# Fitting a nanobody to a DUF3768 protein

How does a binder grip a surface where greasy rings lie among charges? Covering a ring pays, but covering a charged group without offering it a partner costs. That is the problem posed by this site on a DUF3768 domain-containing protein from Alphaproteobacteria.

The target sequence: METQGRADPQARIRQLNDQFRKLGIGNGSTMITPGIMEKGHVFMMAALLAVRTFNDFTNGNDPYGEHDFGAFTMGGERLFFKLDYYDHSLQAHSPNAADAAVTHRVLTIMLASEY

The starting nanobody: QVQLVESGGGPVEAGGSLRLSCAASGRNFEDYMLAWFRQAPGKEREFLSVLRRSGRLNSIADSVKGRFTMSRDPAKITVYLQMNGLKPEDTAVYYCAAIFVGGSNHPPSPEGYKDWGQGTQVTVSS

Structure prediction before any mutation:
Amino acid sequence: METQGRADPQARIRQLNDQFRKLGIGNGSTMITPGIMEKGHVFMMAALLAVRTFNDFTNGNDPYGEHDFGAFTMGGERLFFKLDYYDHSLQAHSPNAADAAVTHRVLTIMLASEY
Amino acid sequence: QVQLVESGGGPVEAGGSLRLSCAASGRNFEDYMLAWFRQAPGKEREFLSVLRRSGRLNSIADSVKGRFTMSRDPAKITVYLQMNGLKPEDTAVYYCAAIFVGGSNHPPSPEGYKDWGQGTQVTVSS
């Protein structure tokens, strides 16, 4: 029986998150923190590539299946990436993160120590 | 993977204060945030507060805002919950929990936390 009324907004959110993170598709911005920038251009470009190719999601670190956070080690540093969902004014949370038309995604790449 | 041990609970009179501690084990605790929950008799676990790894407050429940303060020891993986102005309705088992940063776009809930302490009882008498 498929009438339980479940939409799967997490699957849609995951799809939109992956499209932006991996391909740069969709309305969003990528933010690089000072900690990453201080490591230099080569480190920063490697971090961008590592975030784009990241796939180490588990039920423990991705409990909603949205792919909105990842953690990894690179160059002796622990890095995070994190997606946050805003409305177009960037003043409030998105009214519906599963709806690309009303959402601006911000991908932040940072040292773990900066979060 | 993370071991958590709460302490500091006990009986206290209304209007009093207690400071709870949660000691975390696991030097490689790089990806976790630590949170406080409580469970009053006959109720579900209630989120109270969670700190970022940096020690900055990530969020706190409205029911305790202004009375409870969460902090951490910068030299250790130990977090504290300072509880002031205690009321009989604060009577509960208080739990420390650890979770990855992932899922922070959602309201905090017990289902998102994987590692829990044993809990410490706080009993507030009138």

Residues are numbered sequentially along each chain, not by an antibody scheme. All structures and effects on binding here are a model's informed guesses, not measurements. Every swap is in the binder, and each mutant is built on and compared with the baseline, the best design so far.

## CDR3 and the target's aromatic rings

V101, in the binder's CDR3, rests against the target's F69, F80 and Y115. What does V101P do? Predicted binding is greatly improved, and this mutant becomes the baseline. Proline keeps those rings and adds the target's K82, while the binder's D31 gains contact with target F80, and its M33 with target Y115. Proline probably stiffens the loop in a shape that fits, while still offering a nonpolar surface.

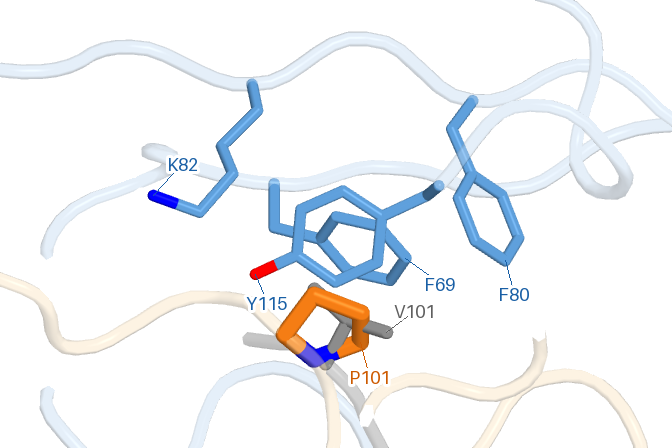
V101P with target F69, F80, K82 and Y115; in the close-ups, old side chains are gray, new ones orange and target residues blue. Throughout, dashed lines are the polar contacts of just the one model drawn; the discussion ignores those that don't recur across predictions.

Further along CDR3, N105 lies against the target's Y85 and hydrogen-bonds to its H93. How does N105F fare? It ranks far worse. The phenylalanine finds no lasting partner, and the binder's H106 loses its hydrogen bond to target E66, though binder K114 now meets target P63. A bulky ring that cannot hydrogen-bond seems to unsettle this stretch.

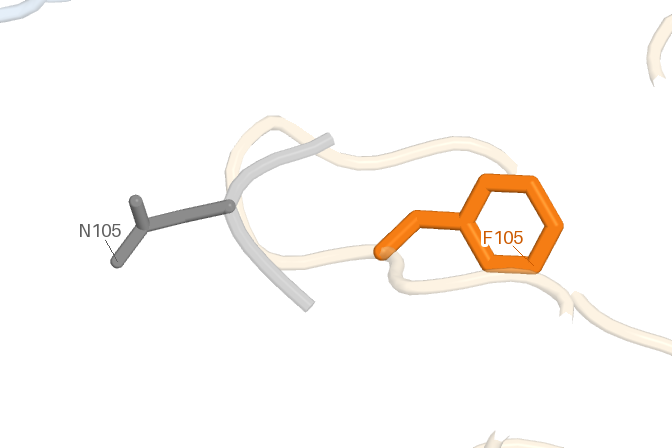
N105F, with the old binder laid onto the new pose and no target residue close enough to draw.

In CDR1, M33 leans on the target's Y115. What about M33I? The swap is predicted to be harmful. Isoleucine still touches that tyrosine, and the binder's S104 gains a hydrogen bond to target K82, so the contacts do not explain the decline.

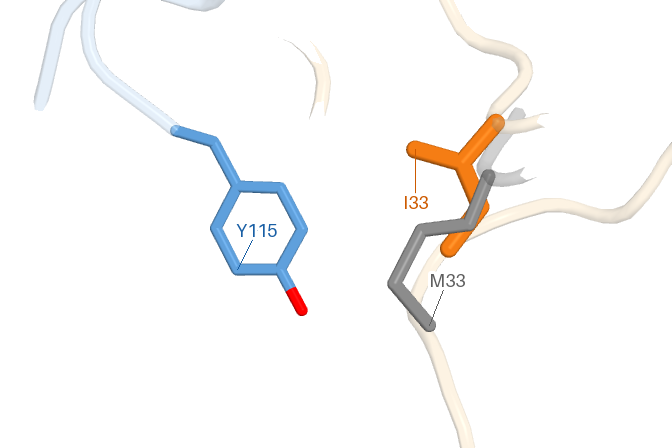
M33I beside target Y115.

G103, in CDR3, hydrogen-bonds through its backbone to the target's D68. What happens with G103L? Predicted binding is sharply reduced. Leucine reaches the target's Y64 and binder S104 bonds to target K82, but the backbone bond to D68 is gone. A large greasy group may be a poor neighbor for that carboxylate.

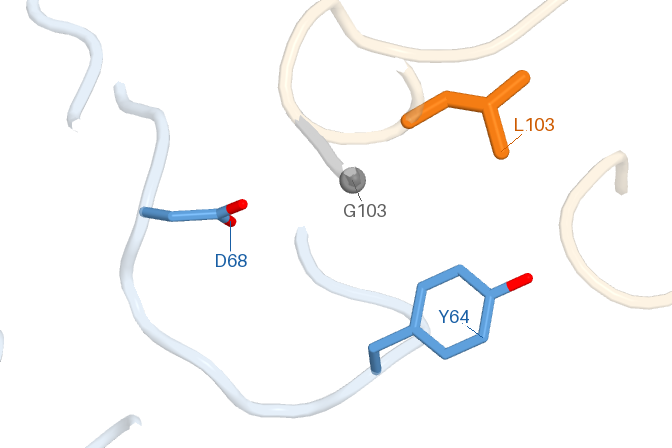
G103L with target Y64 and D68.

## CDR1 and the far side of CDR3

The binder's D31, in CDR1, forms a salt bridge with the target's R78 and sits against its F80. What does D31A bring? It is predicted to be strongly deleterious, and the binder can no longer be placed with confidence. Alanine has no charge to offer the arginine, which suggests that the pairing helps fix the pose.

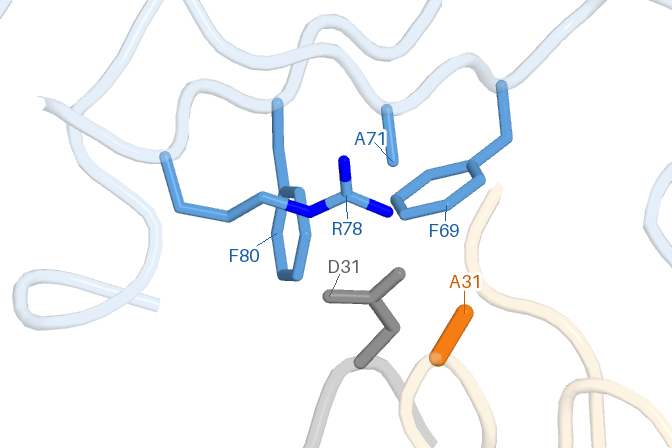
D31A with target F69, A71, R78 and F80.

The binder's S54, in CDR2, hydrogen-bonds to the backbone of target Y115. Its G103 bonds to target D68, and its H106 lies against target Y64 and E66, bonding to the latter. How do S54G, G103T and H106Q fare together? Predicted binding is about unchanged, so the baseline stays. The pose shifts, G54 only grazes the target, and Q106 has no stable partner. T103, however, keeps the backbone bond to target D68, adds another bond to it, packs against D68 and Y85, and bonds to the backbone of target L83. Binder S104 picks up target E66. Gains may offset losses, with a small polar residue suiting position 103 better than leucine, but no swap is isolated.

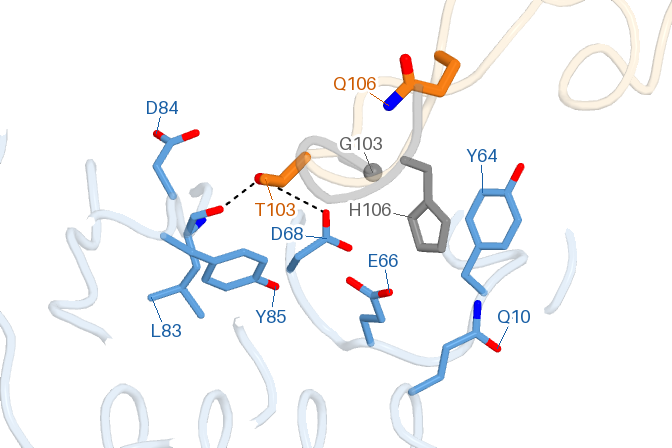
G103T and H106Q with target Q10, Y64, E66, D68, L83, D84 and Y85.

Return to the binder's D31, against target R78 and F80. What of D31E, the same charge on a longer arm? It ranks far worse. Glutamate keeps the salt bridge and packs on R78, and binder S104 bonds to target K82, but the contact with F80 is lost. Charge alone appears insufficient; aspartate's short reach probably matters too.

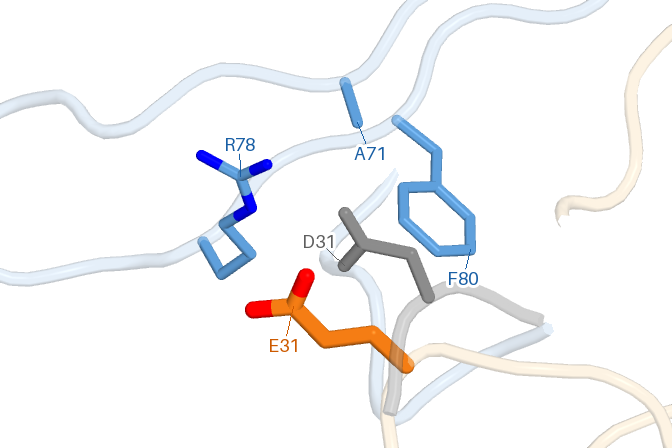
D31E with target A71, R78 and F80.

In CDR3, P101 touches the target's F69, F80, K82 and Y115, N105 its Y85 and H93, and H106 its Y64 and E66. What follows from P101F, N105H and H106L combined? The set is predicted to be very harmful, and no reliable pose emerges. Crowding at 101 or lost polar bonds could be responsible, but the swaps cannot be separated.

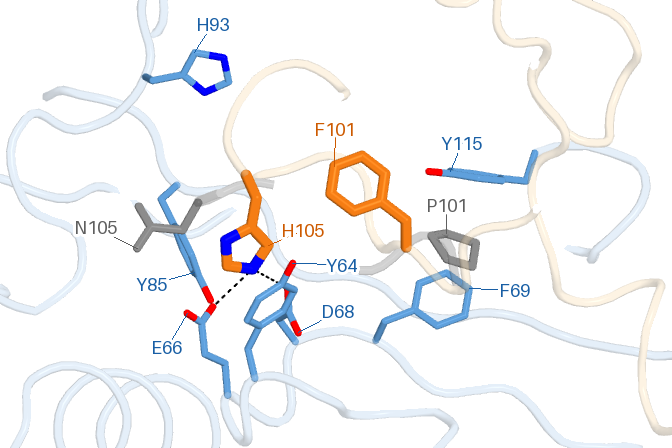
N105H and P101F with target Y64, E66, D68, F69, Y85, H93 and Y115.

The binder's G112, late in CDR3, just brushes the target's P63 and Y64. Does G112A change anything? It is predicted to be neutral and is not kept. The methyl group meets Y64 and binder S104 bonds to target K82, while binder M33 leaves target Y115. These small changes may cancel.

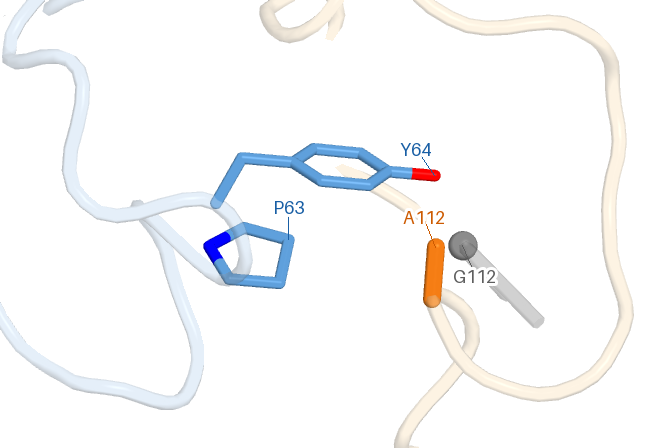
G112A with target P63 and Y64.

Take the binder's H106, which packs on target Y64 and E66 and bonds to E66. How does H106I compare? Predicted binding is reduced. Isoleucine makes no lasting contact, although binder F100 gains target A71. Histidine probably suits this spot by offering both a flat ring and a hydrogen bond. Glutamine also lost these contacts, but came with swaps that may have compensated.

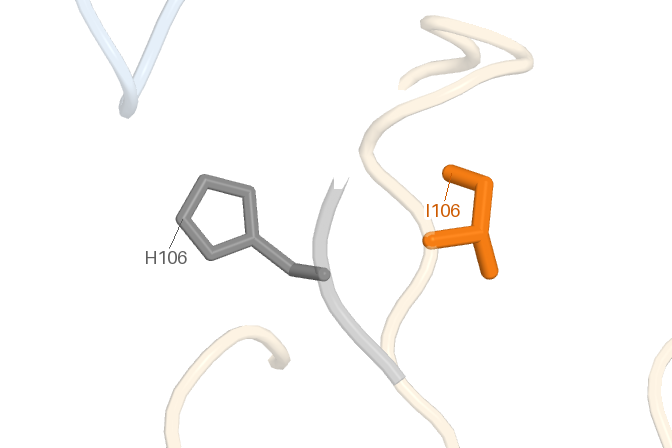
H106I, with the old binder laid onto the new pose and no target residue near enough to show.

The binder's D31 pairs with target R78, its R52 in CDR2 rests on target Y115, and its S104 hydrogen-bonds to target D84. What do D31L, R52V and S104F do together? The mutant ranks far worse, with no trustworthy pose. Each swap makes a polar residue greasy. Given the alanine result, losing D31 could be enough, so we learn little about the others.

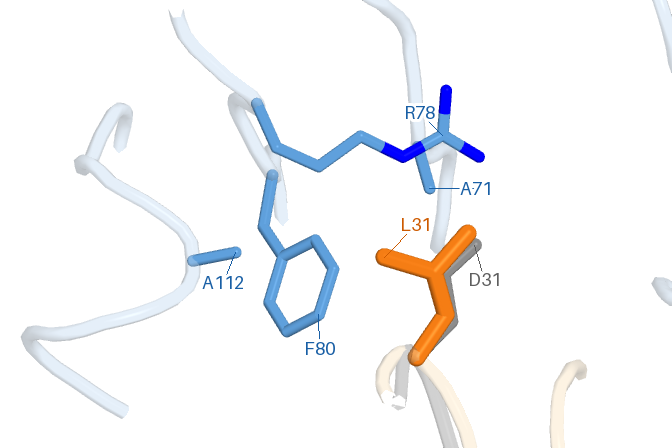
D31L, laid onto the earlier design's pose, with target A71, R78, F80 and A112.

The binder's D31 touches a ring, target F80, as well as a charge, target R78. Where does D31W lead? Predicted binding is greatly reduced, and the placement is again uncertain. Tryptophan can stack on arginines and rings in principle, but here it likely lacks both the charge and the compactness required.

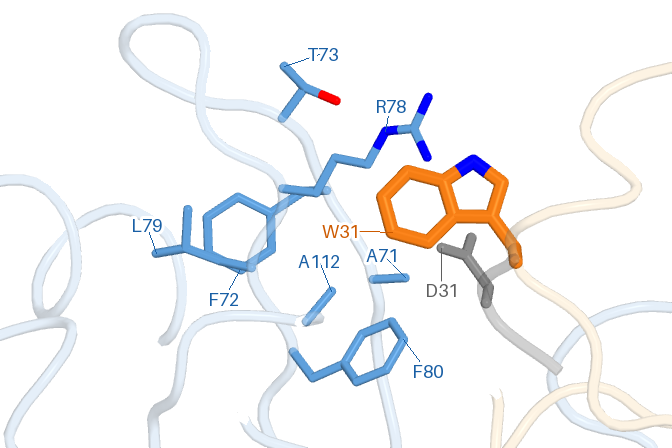
D31W with target A71, F72, T73, R78, L79, F80 and A112.

## CDR2 and the middle of CDR3

R53, in the binder's CDR2, lies against the target's F80 and A112. What is the effect of R53Q? It is predicted to be beneficial and joins the baseline. Glutamine keeps F80 and gives up A112, so added contact is not the explanation. Removing a positive charge near the target's R78 may ease repulsion.

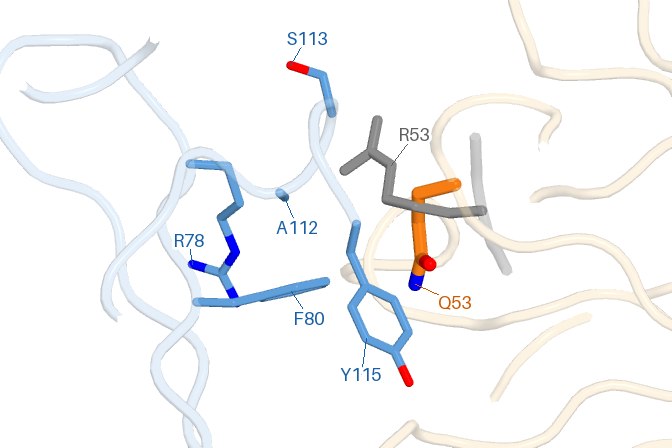
R53Q with target R78, F80, A112, S113 and Y115.

G102, in CDR3, only skims the target's D68 and F69. What does G102M do there? The swap is predicted to be harmless but no help, and the baseline stands. Methionine reaches the target's Y64, though that packing may merely repay the cost of ordering a flexible side chain.

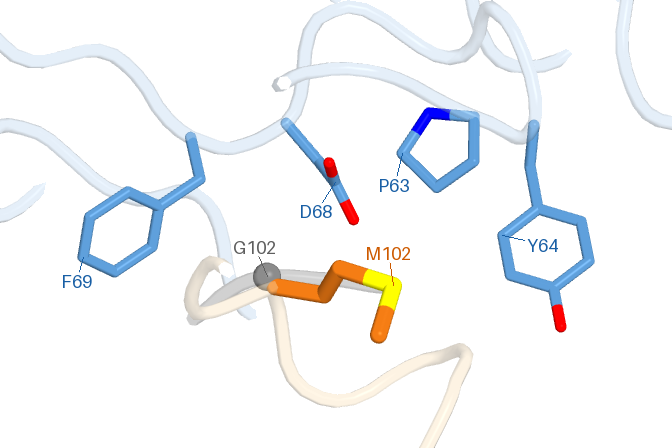
G102M with target P63, Y64, D68 and F69.

The binder's L57, in CDR2, has no regular partner, its F100 packs on target N61, F69 and A71, and its G102 skims target D68 and F69. How do L57Y, F100Y and G102M rank together? They rank better, and all are carried forward. Y57 still has no steady contact, Y100 keeps target N61 and F69, and M102 covers target P63 and Y64. New backbone hydrogen bonds join binder S54 to target Y115, and binder S104 to target L83 and D84, suggesting better-seated loops. Since G102M alone was neutral, the gain probably needs at least one tyrosine, but we cannot say which.

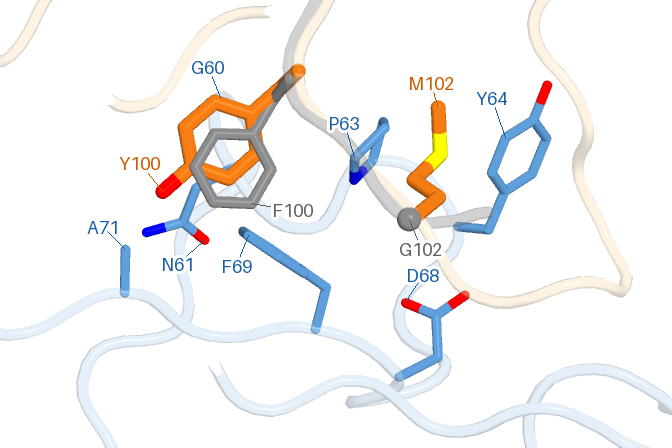
F100Y and G102M with target G60, N61, P63, Y64, D68, F69 and A71.

In this baseline, the binder's D31 meets target R78 and F80, its R52 target Y115, and its Y100 target N61 and F69. What comes of D31P, R52Y and Y100W? The combination is predicted to be strongly deleterious, leaving no dependable pose. Losing the aspartate is again a plausible cause, though the other swaps may contribute.

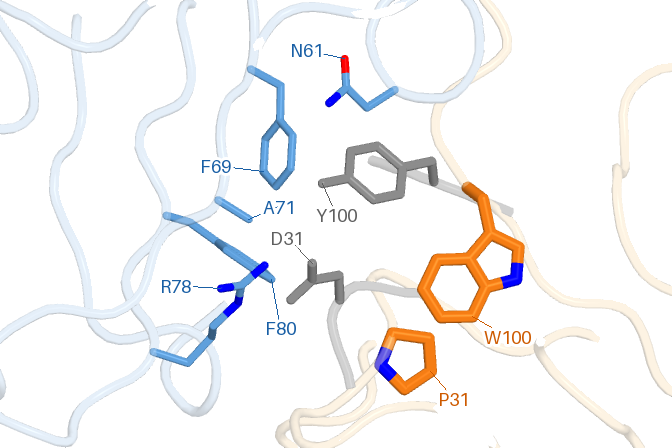
Y100W and D31P, laid onto the earlier design's pose, with target N61, F69, A71, R78 and F80.

## What this target wants

The best design carries R53Q, L57Y, F100Y, V101P and G102M. It ranks far better than the start, and its interface is predicted with confidence.

Its sequence: QVQLVESGGGPVEAGGSLRLSCAASGRNFEDYMLAWFRQAPGKEREFLSVLRQSGRYNSIADSVKGRFTMSRDPAKITVYLQMNGLKPEDTAVYYCAAIYPMGSNHPPSPEGYKDWGQGTQVTVSS

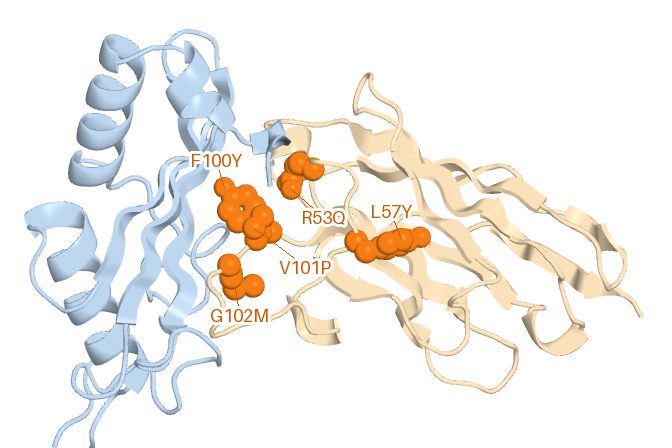
The whole final complex, with the target pale blue, the binder pale orange and side chains that differ from the start as orange spheres.

So what do the predictions favor? At binder position 31, they favor aspartate, pairing with target R78 beside F80; every mutant that replaces it ranks far worse, even with glutamate. Against the target's F69 and Y115, they favor a compact, rigid proline at 101. Around it, methionine ranks above isoleucine at 33, and glutamine above arginine at 53. An aromatic ring at 100 and methionine at 102 cover the target's N61, F69, P63 and Y64, though neither has been shown to help alone.

The next stretch of CDR3 meets more polar ground. There the predictions favor glycine, or perhaps threonine, at 103 for target D68, and retain S104 along the target strand from L83 to Y85, N105 against target Y85, and H106 against target Y64 and E66. They argue against greasy replacements at 103, 105 and 106, and against trading a well-placed polar bond for extra bulk.